User: The target is the phage gp6-like head-tail connector protein.

Target sequence: MLFTLTPVDLVEGYGEGILSLADAKAHLRVDADYFDDDDLIRLLRDAAIDAVEKYANVRLDFTEGMQARFEGFGHGMRMGVGPEATVAVTSISYVDSAGEVASVDAGGWRLDVLGRVIPAVGASWPSTYGPVTVTFNAGYTDANRPPALVQAARFMLAHLYAQREAVLVGTISGELPYGFRFHCDRYRMPVI

Starting binder: SHRYMMLKDKNGRLIVIVFVFDDDDDNDIDHIYLFVFEVDPDDDFEVEIDVDDDGTPTVRIHQ

All structures and outcomes here are computed, so any change in binding is a prediction rather than a measurement.

The first candidate carries M5L, I32V, V36I and V39I. Binder Met5 lies against target Val8, Leu10, Leu43, Asp46 and Ala47. Binder Ile32 contacts target Met156, Leu160 and Leu176 and pairs its backbone with Gly174. Binder Val36 grazes target Arg164, Val167 and Leu168, while binder Val39 has no lasting partner. How does it fare?

Model: It is superior by the score and becomes the template, the design that subsequent mutations build on. Binder Leu5 keeps methionine's partners, Val32 retains only target Leu160, and Ile36 settles against target Arg164 and Val167. A less flexible leucine and a larger isoleucine may suit these helical surfaces, but no single mutation can be credited.

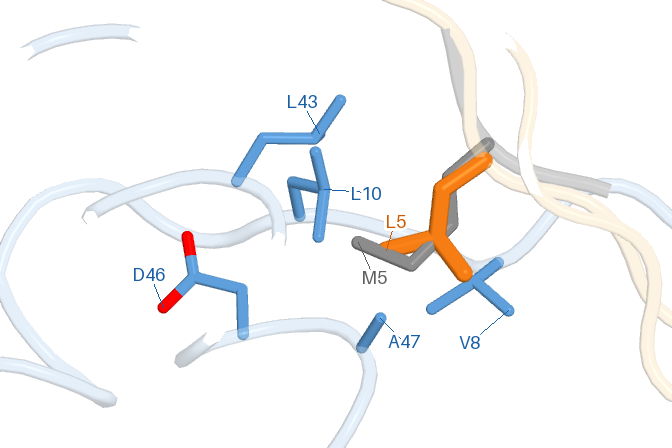
M5L beside target Val8, Leu10, Leu43, Asp46 and Ala47, with the old side chain gray, the new one orange and target residues blue. In every panel, a dashed line is a polar contact in that particular model; the discussion ignores those that don't recur across predictions.

User: What about H2Y with D28E? Binder His2, on the first strand, touches target Phe3 and Leu5 and pairs with the backbone of Thr4 and Thr6. Binder loop residue Asp28 contacts target Tyr55 and forms a salt bridge with Arg181.

Model: This is far inferior by the score, with no reliable placement on the target. Glutamate keeps the charge but may be too long for that bridge; either mutation could be responsible.

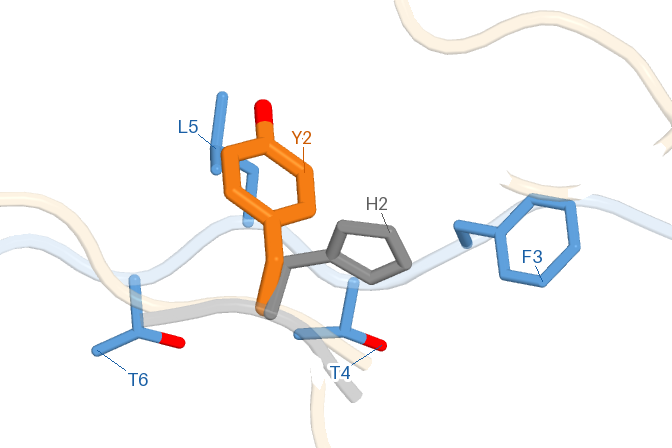
H2Y, overlaid on the earlier pose, near target Phe3, Thr4, Leu5 and Thr6.

User: Next are F21Y, I29S, V32W and Y33D. Binder Phe21 rests on target Lys54, Ile29 on target Ala51, Tyr55, Leu176 and Phe180, Val32 on target Leu160, and Tyr33 on target Ile172.

Model: By the score it is greatly inferior, and its position is uncertain. Serine and aspartate probably strip away nonpolar contact, while tryptophan may crowd the site.

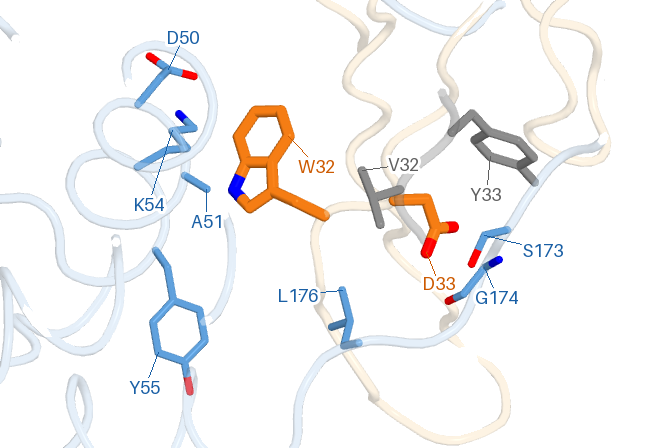
V32W and Y33D, overlaid on the earlier pose, with target Lys54, Tyr55, Ser173, Gly174 and Leu176.

User: And L7K with F19Y? Binder Leu7 meets target Asp39 and Leu43, and binder Phe19 covers target Ala47, Ala51 and Met156.

Model: The pair is much inferior by the score. Binder Lys7 retains only target Leu43. Binder Tyr19 leaves Ala51 and Met156 on the target, touching Val8 and hydrogen-bonding to Ala47's backbone. A hydroxyl may be unwelcome in this nonpolar patch, as may lysine's charge beside a leucine.

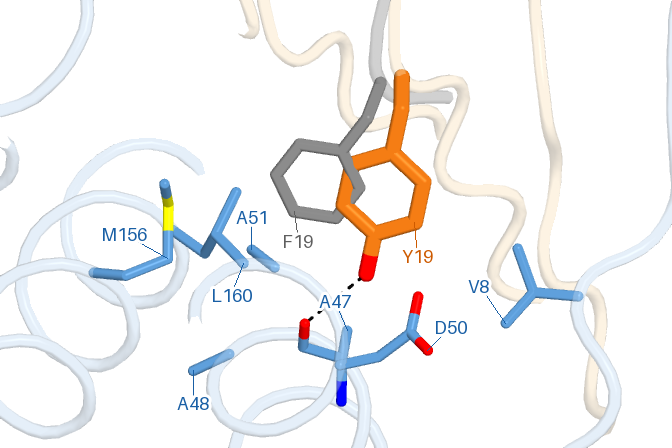
F19Y among target Val8, Ala47, Ala51 and Met156.

User: How about S1G, H2Y, Y33N and D50E? Binder Ser1 grazes target Thr4, His2 pairs with the target's first strand, and Tyr33 touches target Ile172. Binder Asp50 has no regular contact.

Model: It comes out far inferior by the score, and the binder shifts. Binder Tyr2 keeps only target Phe3, while Asn33 trades packing for a hydrogen bond to target Ser173's backbone. Binder Tyr4 also loses its backbone bond to target Thr6, so disturbed strand pairing may contribute.

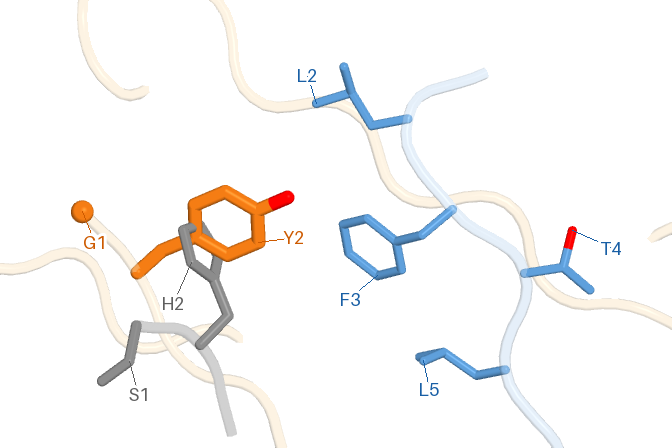
H2Y and S1G beside target Leu2, Phe3, Thr4 and Leu5.

User: Consider Y4I, R13K, I17L and D28G. Binder Tyr4 runs along target Leu5 through Val8, and Ile17 sits on target Leu43, Leu44 and Ala47. Binder Arg13 and Asp28 form salt bridges with target Asp37 and Arg181, respectively.

Model: The result is greatly inferior by the score, without a trustworthy pose. Glycine cannot make a salt bridge, and the other mutations reshape contacting side chains, so several losses may add up.

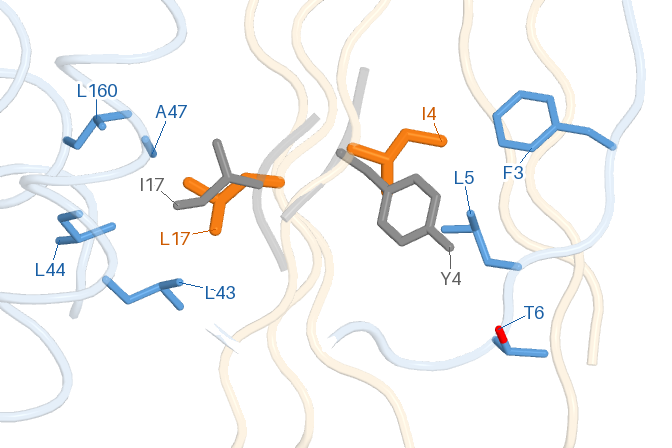
Y4I and I17L near target Leu5, Thr6, Leu43, Leu44 and Ala47.

User: What do K10R, D26E, I49A and D52F do? The backbones of binder Lys10 and Asp26 hydrogen-bond to target Asp39 and Arg188, respectively. Binder Ile49 touches target Leu5, and Asp52 brushes target Phe3.

Model: They leave the candidate far inferior by the score. Binder Arg10 bridges to target Asp39 but approaches the like-charged Arg42, while binder Glu26 and Phe52 find no stable partner. In a shifted pose, binder Ala49 pairs with target Phe3 and binder His2 loses contacts there, apparently a poor exchange.

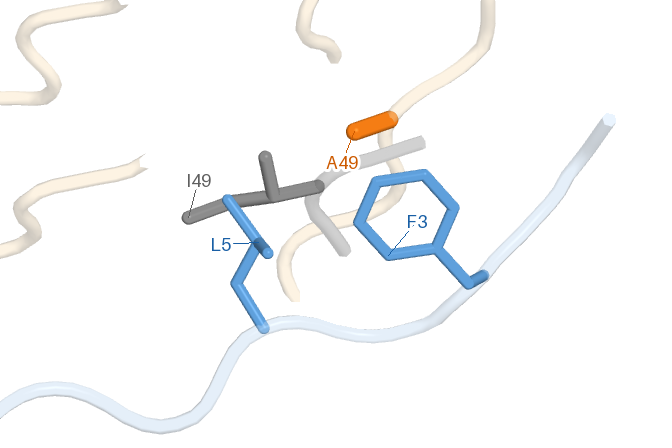
I49A beside target Phe3 and Leu5.

User: Now take I15V with F19Y. Binder Ile15 contacts target Leu40 and Leu43, and Phe19 covers target Ala47, Ala51 and Met156.

Model: By the score this is much inferior, and the binder moves. Its shorter Val15 misses target Leu40. Binder Tyr19 hydrogen-bonds to target Asp50 and Ala47's backbone but again leaves Met156. New polar bonds seem not to repay lost nonpolar packing, though F19Y is not isolated.

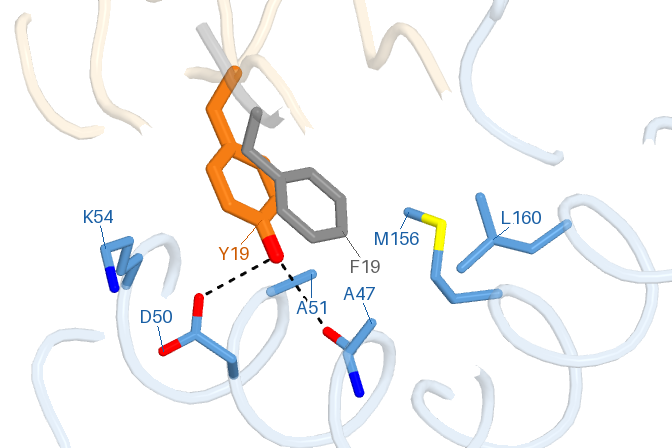
F19Y with target Ala47, Asp50, Ala51, Lys54 and Met156.

User: What of R3K, K10F, D53N and D54F? Binder Arg3 touches target Val8 and Lys54 and forms a salt bridge with target Asp50. Binder Lys10's backbone bonds to target Asp39, while binder Asp53 and Asp54 skim target Phe3.

Model: That set is far inferior by the score, and no dependable arrangement emerges. Lysine may bridge less well than arginine, and phenylalanines may unsettle the binder's polar loops, but there are no contacts to confirm either idea.

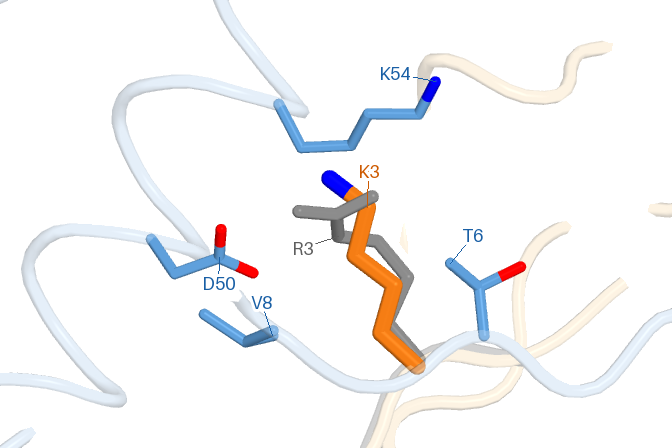
R3K, overlaid on the earlier pose, near target Thr6, Val8, Asp50 and Lys54.

User: Another combines H2Y, V20I, D26P and D28Y. Binder His2 pairs with the target's first strand, and Val20 has no steady partner. Binder Asp26 contacts target Arg188 and Val191, and Asp28 bridges to target Arg181.

Model: It is inferior by the score, by a wide margin. The pose shifts, with binder Tyr2 on target Met1 and Phe3 and binder Pro26 only grazing target Val191. Binder Tyr28 hydrogen-bonds to target Arg181, but a neutral ring probably replaces the negative charge poorly.

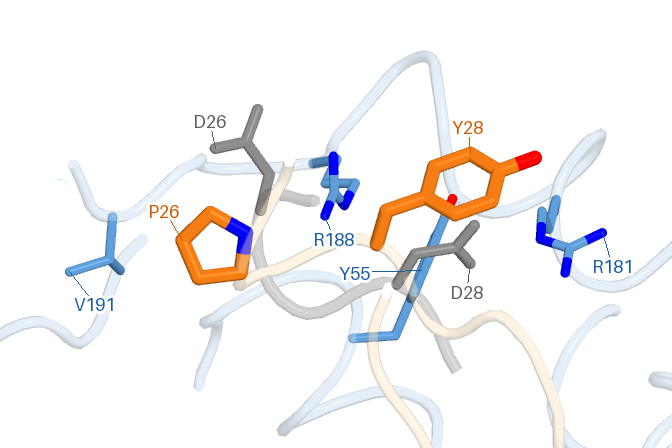
D28Y and D26P near target Tyr55, Arg181, Arg188 and Val191.

User: And H2Y with L5M? Binder His2 lies along target Phe3 through Thr6, and binder Leu5 contacts target Val8, Leu10, Leu43, Asp46 and Ala47.

Model: This candidate is greatly inferior by the score. Binder Tyr2 keeps only target Phe3, and the restored Met5 misses target Val8 and Leu10. Leucine may brace the target's loop and helix better, although methionine reaches both in the starting design.

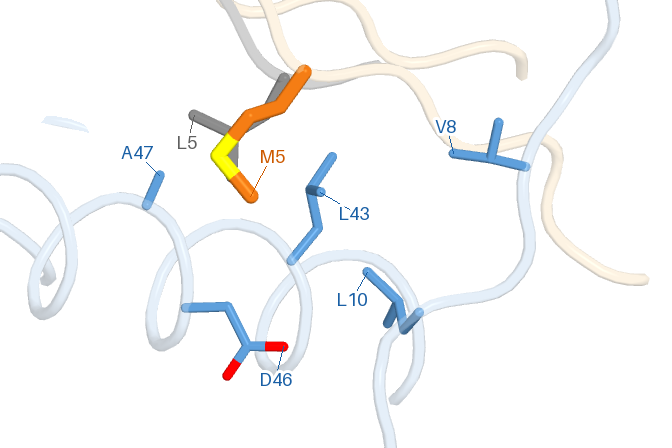
L5M among target Val8, Leu10, Leu43, Asp46 and Ala47.

User: How do I17T, F21N, D30S and I49L compare? Binder Ile17 sits on target Leu43, Leu44 and Ala47, Phe21 on target Lys54, and Ile49 on target Leu5. Binder Asp30 brushes target Gly174.

Model: Together they are far inferior by the score. Binder Thr17 only grazes target Ala47, and Asn21 loses contact. The binder shifts, its Leu49 pairing with target Phe3. Smaller, polar side chains probably cover the target's helix poorly.

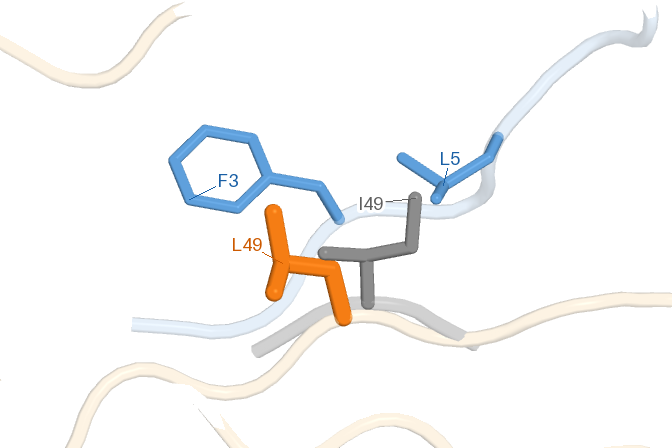
I49L beside target Phe3 and Leu5, with the old binder overlaid on the new pose.

User: What about H2Y with H31A? Binder His2 touches target Phe3 and Leu5 and pairs with Thr4 and Thr6. Binder His31, on the third strand, rests against target Gly174.

Model: This one is superior by the score and becomes the template. Binder Tyr2 preserves histidine's packing and backbone bonds, while Ala31 scarcely reaches target Gly174. Elsewhere, binder Asp25 bridges to target Arg188 and Asn27 hydrogen-bonds to target Lys54 and Asn57, though binder Asp26 and Asp28 lose some contacts. Trimming position 31 may let the neighboring loop resettle. H2Y also appears in inferior candidates, so its effect may depend on its companions.

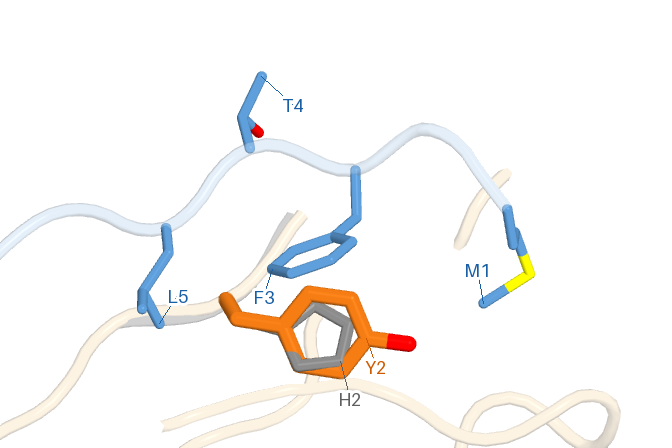
H2Y beside target Met1, Phe3, Thr4 and Leu5.

User: On that template, what do Y2F and M6V do? Binder Tyr2 lies along target Phe3 through Thr6, and Met6 brushes target Leu43.

Model: By the score they are much inferior. The pose shifts: binder Phe2 meets target Met1 and Phe3 without the backbone pairing, and Val6 grazes target Leu5, Pro7 and Val8. Losing the hydroxyl or adding a branched side chain may disturb strand alignment; the contacts do not say which.

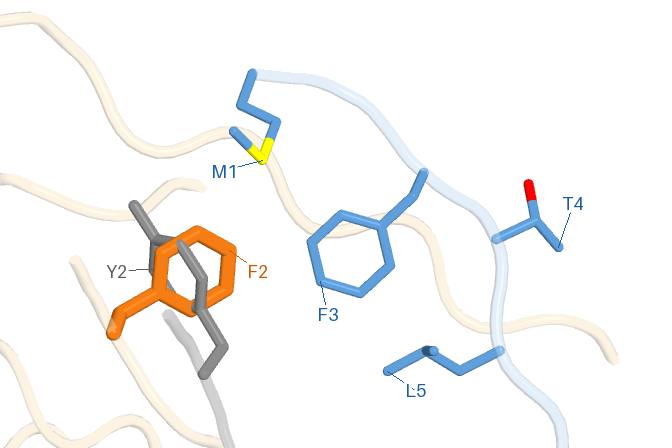
Y2F beside target Met1, Phe3, Thr4 and Leu5.

User: And I17V with Y33A? Binder Ile17 contacts target Leu43, Leu44 and Ala47, and Tyr33 contacts target Ile172 and Ser173.

Model: The pair is inferior by the score. Binder Val17 retains only target Ala47, and Ala33 only target Ile172. Both side chains shrink, which probably leaves less surface buried.

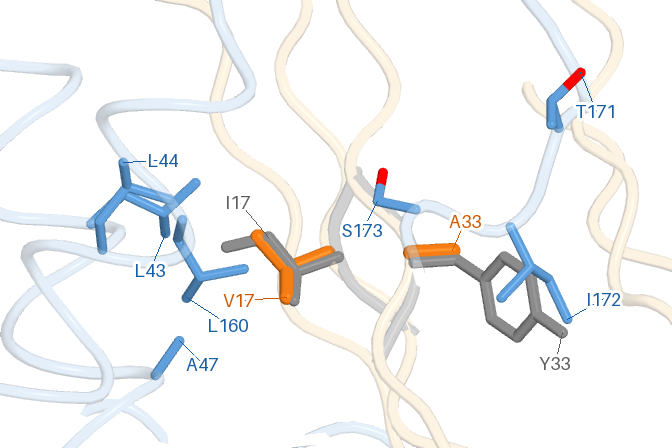
I17V and Y33A with target Leu43, Leu44, Ala47, Ile172 and Ser173.

User: Suppose I17V comes with F35W. Binder Ile17 has those same helix partners, while Phe35 has no consistent contact.

Model: That is far inferior by the score. In a shifted pose, binder Val17 hardly reaches target Ala47, and Trp35 merely skims target Val167 and Leu168. Every replacement of binder Ile17 accompanies a decline, suggesting its size and shape matter, though it never changes alone.

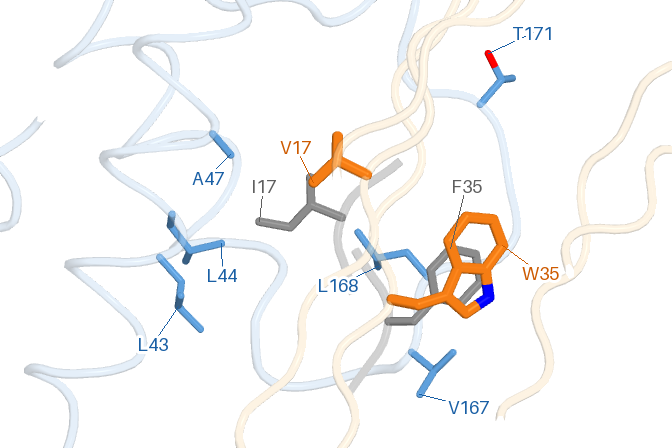
F35W and I17V near target Leu43, Leu44, Ala47, Val167 and Leu168.

User: How about Y2R, R3I, F35L and D50G? Binder Tyr2 pairs with the target's first strand, and Arg3 bridges to target Asp50. Binder Phe35 lacks a steady partner, and the binder's own Asp50 grazes target Phe3.

Model: The candidate is greatly inferior by the score. The binder moves, its Arg2 loses contact, and Ile3 keeps only target Lys54. Binder Tyr4 also unpairs from target Thr6. Losing both an aromatic ring and a salt bridge probably loosens this strand.

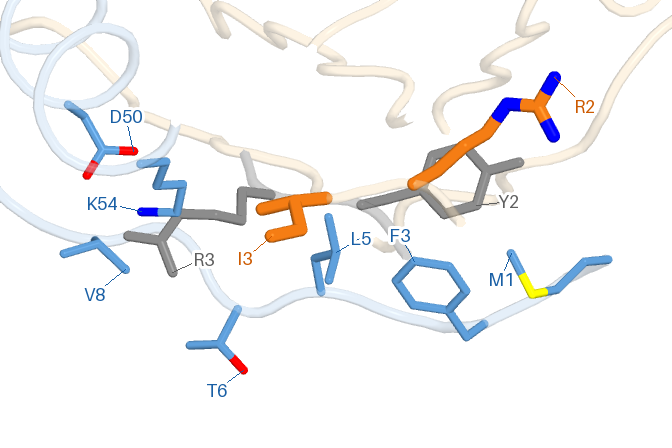
R3I and Y2R near target Phe3, Leu5, Val8, Asp50 and Lys54.

User: What happens with Y2E, L7F, L34E and F35K? Binder Tyr2 touches target Phe3 and Leu5, Leu7 meets target Asp39 and Leu43, and Leu34 rests on target Leu160, Gln163 and Val167. Binder Phe35 has no regular partner.

Model: It is far inferior by the score and docks differently. Binder Glu2 loses contact, Phe7 moves to the region of target Leu160, and Lys35 reaches target Phe3 and Leu5. Binder Glu34 pairs with target Thr6 but sits near the like-charged Asp50. Putting charges on nonpolar contacts probably disfavors the original arrangement.

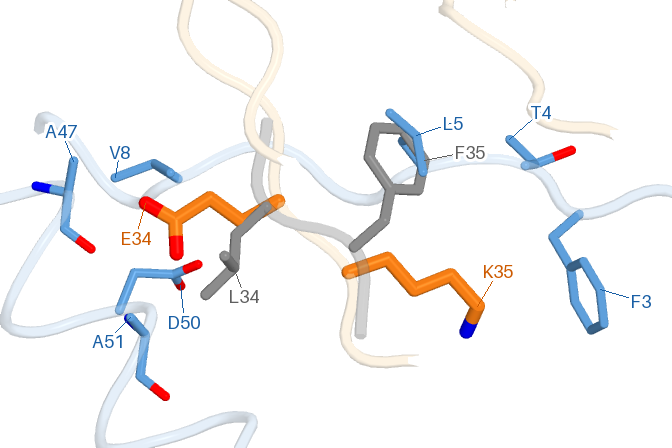
L34E and F35K near target Phe3, Leu5, Val8 and Asp50, with the old binder overlaid on the new pose.

User: Which design is best overall?

Model: The template carrying H2Y, M5L, H31A, I32V, V36I and V39I. It is far superior to the start by the score, with a confidently predicted interface.

Final binder: SYRYLMLKDKNGRLIVIVFVFDDDDDNDIDAVYLFIFEIDPDDDFEVEIDVDDDGTPTVRIHQ

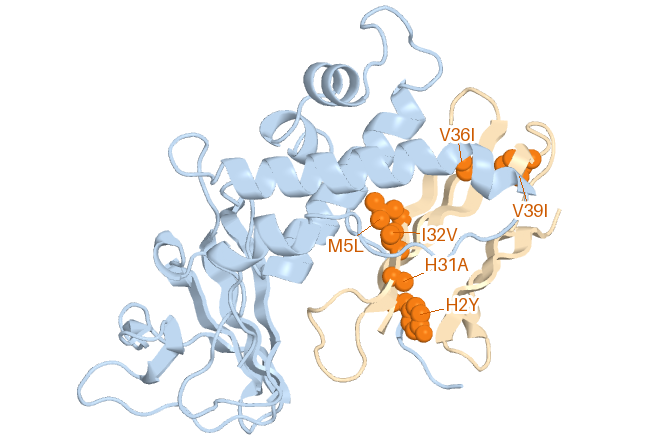
The whole final complex, with the target pale blue, the binder pale orange and side chains that differ from the start as orange spheres.

User: What does this target want from a binder?

Model: The predictions favor a first strand whose Tyr2 and Tyr4 pair with the backbone of target Thr4, Thr6 and Val8. They favor nonpolar binder Leu5, Leu7, Ile15, Ile17, Phe19 and Phe21 along the target helix from Leu40 to Lys54. Binder Ile29, Val32, Tyr33, Leu34 and Ile36 cover the target's second patch, around Leu160, Val167, Ile172 and Leu176, while alanine suffices at binder position 31. Around these, binder Arg3, Arg13, Asp25 and Asp28 offer opposite charges to target Asp50, Asp37, Arg188 and Arg181, respectively.

Because the mutations come in groups, the cautions are inferences. The predictions favor avoiding a smaller side chain at binder position 17, a hydroxyl at 19, replacement of Asp28, charges on the nonpolar contacts, and anything that disrupts the first strand's pairing.